# Side-chain changes in a minibinder against Ruminococcus TnpV

The target was the TnpV protein of Ruminococcus, or possibly one domain of it. Its site was helical and combined charged side chains with aromatic and aliphatic ones.

Target sequence: MILKSEKRFYDDKEKKYKQPLCEFDTENLIVTDTDSSTGASTQNSFVSVYIRRYIPYMLERNPDKLQELVNQGEIYSYLLKLETRAKDAEFDQIEKWLASDKEYLLAVKNDDFMKRTQLYNAFQEQARELILDSIIFV

Starting 89-residue minibinder: MLNNKNLTKKERRVELYFELAKDTLDMILSSVDGLSDDEIDEIMNIVVDKAEKVVEEYLKSKDNDAELFFIALLIFMISEAIKEIKERQ

Computed backbone of the complex, before any changes:
């Protein structure tokens, strides 16, 4: 499903009405912004688990919020901020666990490359589940 | 263990990713038939030296997509290692 900008809105900062030429492909997670004066388009996409899970969740729970962001031309900046917040929280959690986990610290001491990588990946998976529940599925 | 002395979050994240990339490359090279331990160490030193310059350039940039950078860094390091392996065979 592709959400297309539908509404003209008043921008208080610029003191004028705007209708951004914005499209959001909710299946491929592609935002297309078109410059109305030149016809040039910019595409930005998302690949993270956070945006891949957020969009179906919001389409079911509050699709009007996504449409409003598209109408304002702000969907890309909103999703980028959400993604950054989720990725930062994920890293913060992983860093905390790596600093204190005895099995990981032993693997570092023993220079056990395979074990360090396995534990990192397990912590990342666990952190992603926590962050999905706390930041994305809200 | 990460060096945390006055590092920004971007720097800490990239340092961790660089360590993971080095570990991954070492595991790959250790699986290559016909490479001695000395050859693996030599290749690692050469590739890591080149990768450090790529990391420094990334840290100076405005880009904050560290996960995408990690993928690009790993690909770069593997590509440089392949060149070194081919020169030794």
């Amino acid at each position: 499903m592709i959400l297309k900008s539908e509404k003209r809105f008043y921008d208080d900062k610029e003191k004028k009405y705007k209708q951004p030429l914005c499209e959001f492909d909710t299946e491929n997670l592609i935002v297309t912004d078109t410059d109305s004066s030149t016809g040039a388009s910019t595409q930005n996409s998302f690949v993270s688990v956070y945006i891949r899970r957020y969009i179906p969740y919001m389409l079911e729970r509050n699709p009007d919020k996504l449409q409003e962001l598209v109408n304002q031309g702000e969907i890309y900046s909103y999703l980028l901020k959400l993604e950054t917040r989720a990725k930062d929280a994920e890293f913060d959690q992983i860093e905390k666990w790596l600093a204190s986990d005895k099995e990981y610290l032993l693997a570092v001491k023993n220079d056990d490359f395979m074990k360090r990588t396995q534990l990192y990946n397990a912590f990342q998976e666990q952190a992603r589940e926590l962050i999905l529940d706390s930041i994305i599925f809200v | 263990m990460l060096n945390n002395k006055n590092l920004t979050k971007k720097e800490r994240r990239v340092e961790l990713y660089f360590e993971l990339a080095k570990d991954t490359l070492d595991m790959i090279l250790s699986s290559v038939d016909g490479l001695s331990d000395d050859e693996i160490d030599e290749i690692m030193n050469i590739v890591v030296d080149k990768a450090e310059k790529v990391v420094e350039e990334y840290l100076k940039s405005k880009d904050n997509d560290a996960e995408l950078f990690f993928i690009a860094l790993l690909i770069f390091m593997i590509s440089e290692a392949i060149k070194e392996i081919k020169e030794r065979q």

Binder helix 1 ran along two stretches of the target, Lys87 to Leu98 and Phe113 to Tyr120, while helix 3 reached target Lys87. Each mutant was made from, and compared with, the best design so far, termed the template. All structures and outcomes were computational predictions, and none was confirmed by experiment.

## E67D

Binder Glu67, in helix 3, formed a salt bridge with target Lys87 but lay near target Glu90. Shortening it to aspartate increased predicted affinity, and the mutant became the template. Asp67 kept the bridge while withdrawing from the neighboring acid, which probably eased repulsion.

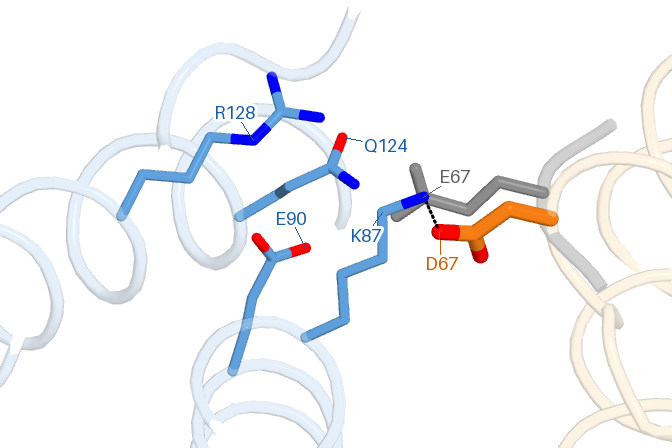
E67D with target Lys87, Glu90, Gln124 and Arg128 (old side chain gray, new orange, target residues blue). Dashes in these pictures mark polar contacts in a single prediction; a bond that most other predictions lack is treated as absent in the text.

## K9H and D26F

In binder helix 1, Lys9 touched target Phe91 and paired with Asp92, while binder Asp26 rested against target Phe113. Predicted affinity decreased with the two changes. His9 touched target Asp88 and Phe91 and hydrogen-bonded to Asp92; Phe26 still met target Phe113. Losing the salt bridge may have been responsible, although neither change was isolated.

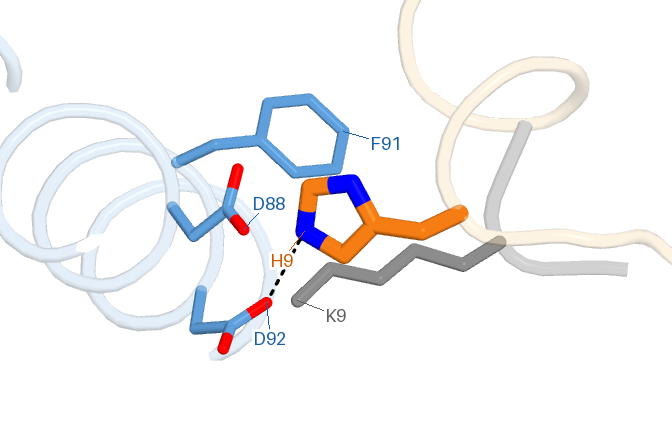
K9H with target Asp88, Phe91 and Asp92.

## D26L

Binder Asp26, against target Phe113, was next replaced by leucine. This increased predicted affinity and was carried forward. Leu26 touched the same ring, which presumably suited a hydrocarbon better than a carboxylate that prefers water.

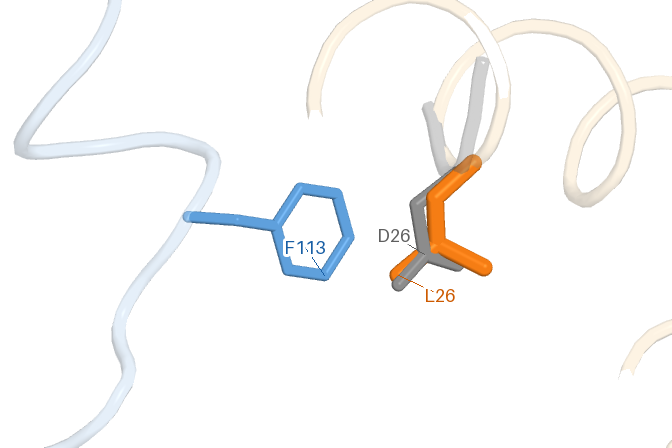
D26L beside target Phe113.

## L16F and L20V

Midway along helix 1, binder Leu16 contacted target Leu98 and Tyr120, and binder Leu20 shared that tyrosine. The double mutant showed decreased predicted affinity. Both positions kept their partners, and Phe16 reached target Phe91 as binder Lys9 lost it, suggesting that the ring crowded its neighbors.

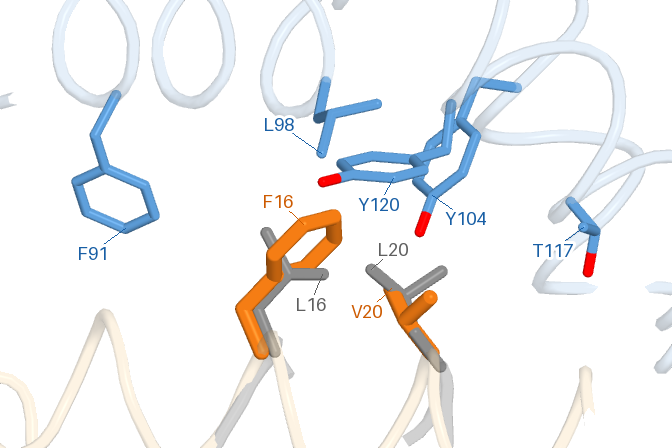
L16F and L20V with target Phe91, Leu98 and Tyr120.

## M27I and S30Y

Binder Met27 lay across target Phe113, Met114 and Thr117, whereas binder Ser30 had no lasting partner. Predicted affinity increased, and both changes entered the template. Ile27 preserved the methionine's contacts and Tyr30 reached target Phe113, plausibly extending the nonpolar cover around that ring.

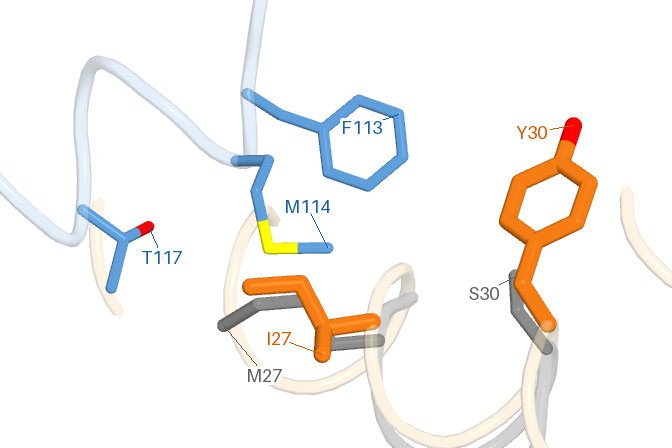
M27I and S30Y with target Phe113, Met114 and Thr117.

## R12Y and D23M

Binder Arg12 and Asp23 formed salt bridges with target Glu95 and Arg116, respectively, and the aspartate also touched target Phe113. Replacing both decreased predicted affinity sharply. The mutant could not be placed reliably on the target, leaving its contacts unknown. Removing two charge pairs was a likely cause.

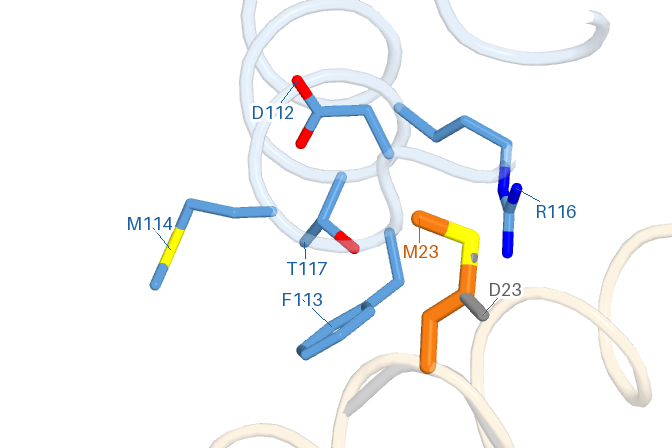
D23M, overlaid on the template's pose, near target Phe113 and Arg116.

## R12Q and L26A

Binder Arg12 lay against its charge partner, target Glu95, and binder Leu26 covered target Phe113. A decrease in predicted affinity followed their replacement. Gln12 touched target Phe91 instead, and Ala26 stayed on target Phe113. The missing bridge, the smaller nonpolar surface or both could have contributed.

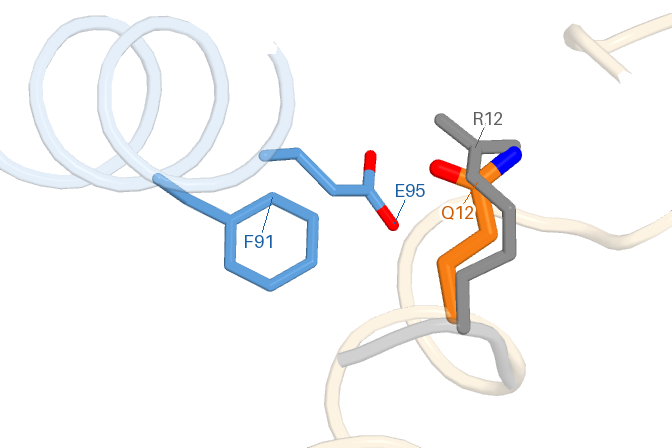
R12Q with target Phe91 and Glu95.

## M1L and E15L

Binder Met1, in a loop, only grazed target Tyr104, and Glu15 in helix 1 made no persistent contact. Predicted affinity was essentially unchanged, so the template was retained. Neither leucine engaged the target, and the loss of packing between binder Asp67 and target Lys87 had no evident cost.

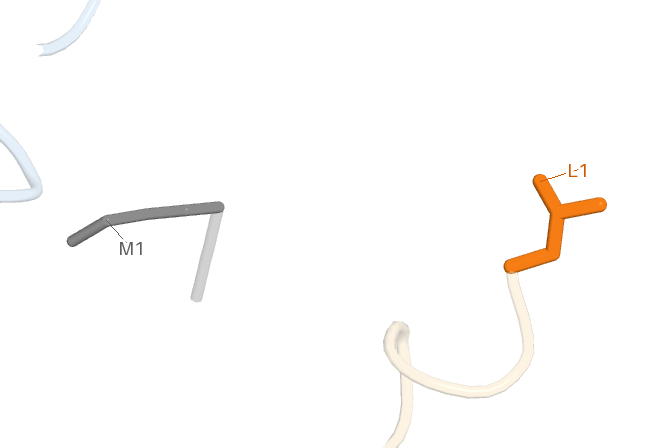
M1L, with the old binder overlaid on the new pose and no target residue near enough to draw.

## L20I and D67R

Binder Leu20 sat against target Tyr120, and binder Asp67 paired with target Lys87. Together, these changes produced a large decrease in predicted affinity. Ile20 kept its partner, but Arg67 bridged to target Glu90 instead and approached the like-charged target Arg128. Binder Arg13 gained packing with target Asp88 but lost its hydrogen bond to the target Lys87 backbone, and binder Lys9 left target Phe91. The charge reversal may have unsettled this network, though it was not tested alone.

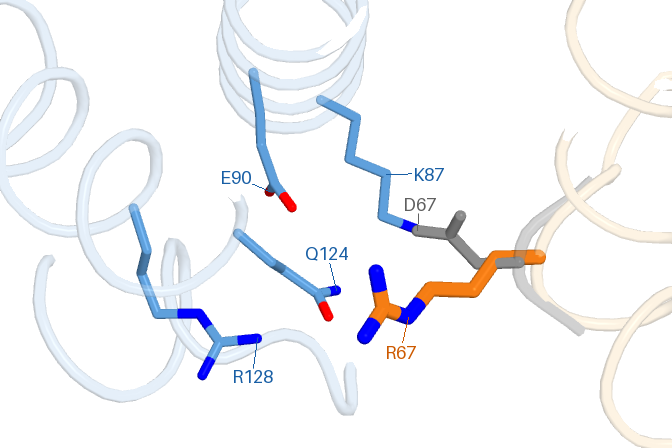
D67R with target Lys87, Glu90, Gln124 and Arg128.

## Y30G

Binder Tyr30 leaned on target Phe113. When glycine took its place, predicted affinity decreased. The position no longer held the target, which supported a role for the aromatic contact, although glycine may also have destabilized the helix.

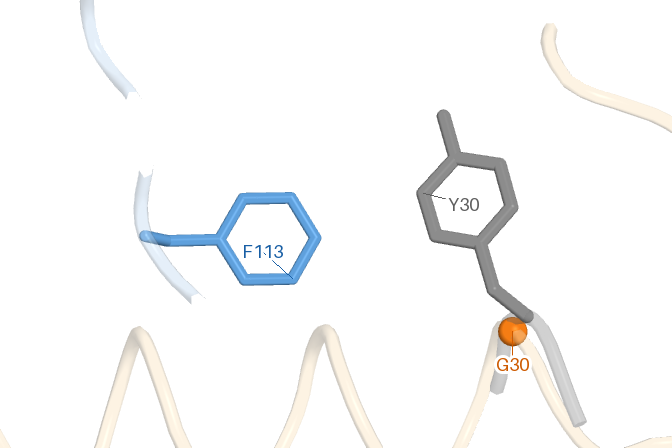
Y30G beside target Phe113.

## L16R and D67W

Binder Leu16 touched target Leu98 and Tyr120, while binder Asp67 bridged to target Lys87. Predicted affinity decreased in this mutant. Arg16 added target contacts: packing with Phe91, a salt bridge to Glu95 and a hydrogen bond to Tyr104. Trp67 moved to target Gln124. The bridges to target Lys87 and Asp92 both disappeared, perhaps outweighing the gains.

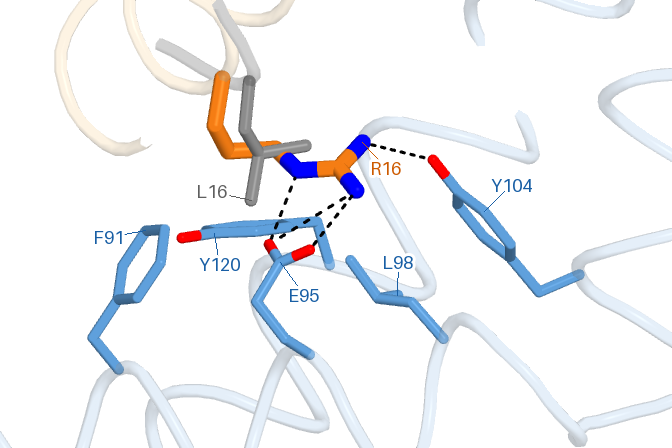
L16R with target Phe91, Glu95, Leu98, Tyr104 and Tyr120.

## M1L

Binder Met1, which brushed target Tyr104, was now changed alone. Predicted affinity held steady, and the change was not kept. Leu1 found no stable partner, consistent with a terminus that contributed little.

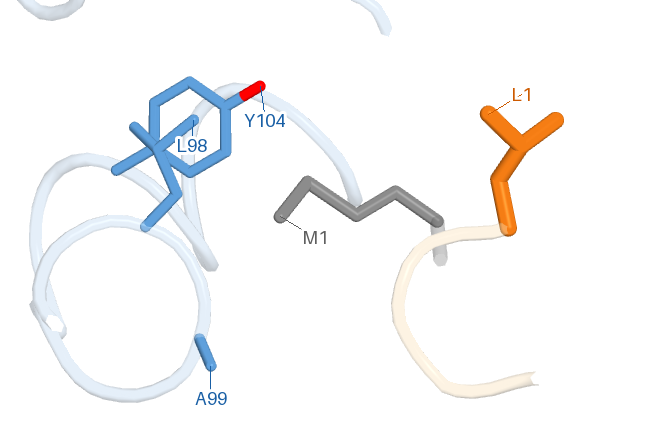
M1L with target Leu98, Ala99 and Tyr104.

## D23Y

Binder Asp23 touched target Phe113 and paired with target Arg116. Tyrosine here greatly decreased predicted affinity. Tyr23 contacted both residues and hydrogen-bonded to the arginine, but the salt bridge was gone and binder Ile27 lost target Thr117. A bulky neutral ring apparently could not replace the compact negative charge.

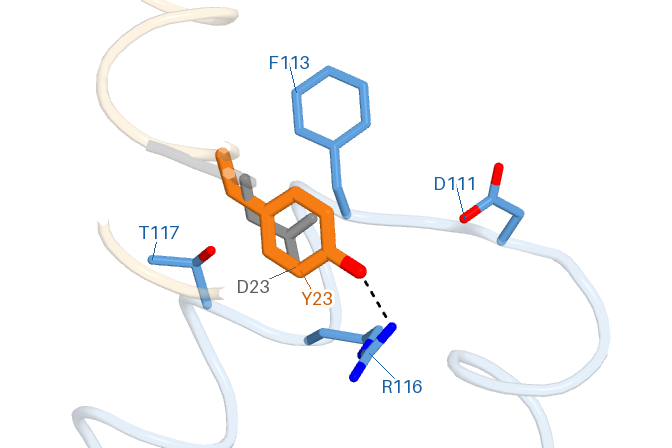
D23Y with target Phe113, Arg116 and Thr117.

## L20V and T24Y

Binder Leu20 met target Tyr120, while Thr24, one helical turn along, lacked a consistent contact. The pair increased predicted affinity and joined the template. Val20 kept its partner, Tyr24 lay against target Thr117 and hydrogen-bonded to target Asn121, and binder Asp23 gained packing with target Arg116. The added contacts offered a plausible explanation, but the two contributions were not separated.

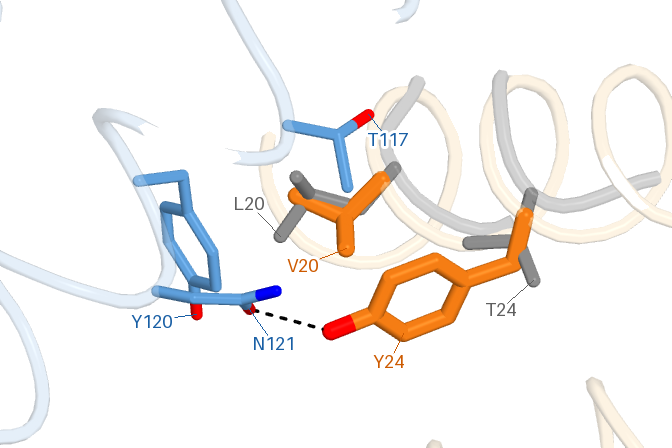
L20V and T24Y with target Thr117, Tyr120 and Asn121.

## Y24R

Binder Tyr24 engaged target Thr117 and Asn121. Arginine left predicted affinity about the same, and the template kept tyrosine. Arg24 retained only the hydrogen bond to target Asn121, suggesting that reaching this polar partner mattered more than having a ring.

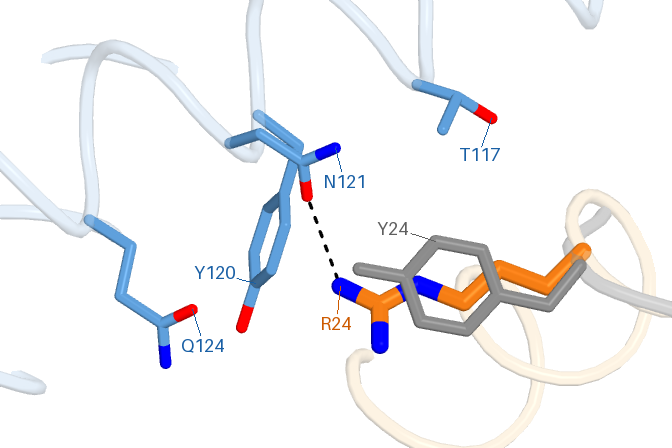
Y24R with target Thr117, Tyr120, Asn121 and Gln124.

## L16F

In this template, binder Leu16 nestled among target Phe91, Leu98 and Tyr120. Phenylalanine alone decreased predicted affinity. Phe16 kept those partners, but binder Lys9, Arg12 and Asp23 lost packing with target Phe91, Glu95 and Arg116, respectively. The larger side chain probably disturbed the seating of helix 1.

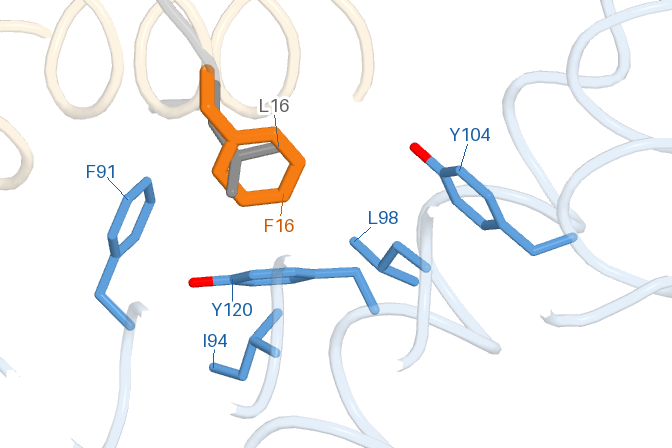
L16F with target Phe91, Leu98 and Tyr120.

## The final design and what the site favored

The best design carried L20V, T24Y, D26L, M27I, S30Y and E67D, and its predicted affinity was greatly increased over the start. Its interface was modelled with confidence and included a further salt bridge, from Asp65 in a binder loop to target Lys87.

Final sequence: MLNNKNLTKKERRVELYFEVAKDYLLIILYSVDGLSDDEIDEIMNIVVDKAEKVVEEYLKSKDNDADLFFIALLIFMISEAIKEIKERQ

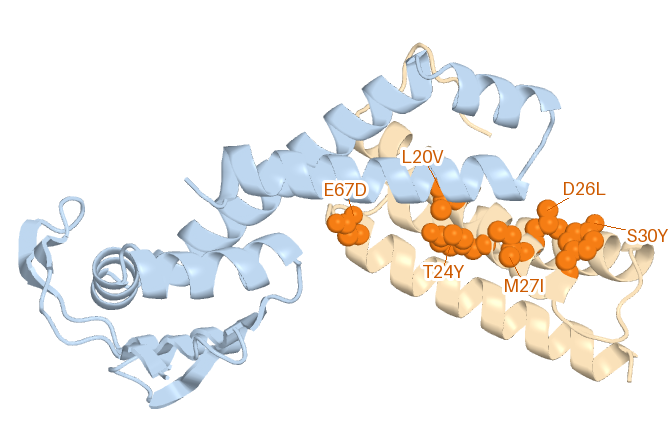
The final complex, with the target pale blue, the binder pale orange and side chains differing from the start as orange spheres.

The predictions favored complementary charges at the site: binder Lys9, Arg12 and Arg13 opposite target Asp92, Glu95 and Asp88, and short acids at binder positions 23 and 67 opposite target Arg116 and Lys87. The two acids had the most direct support, from single changes.

They also favored leucine at binder position 16 among target Phe91, Leu98 and Tyr120, an aliphatic residue at 20, and a cluster of binder Leu26, Ile27 and Tyr30 around target Phe113. Binder position 24 accepted either tyrosine or arginine as a long hydrogen-bonding partner for target Asn121.

The predictions argued against enlarging binder position 16, stripping the side chain from 30, or trading established salt bridges for other contacts, especially at 23. Changes at the peripheral binder positions 1 and 15 made little difference.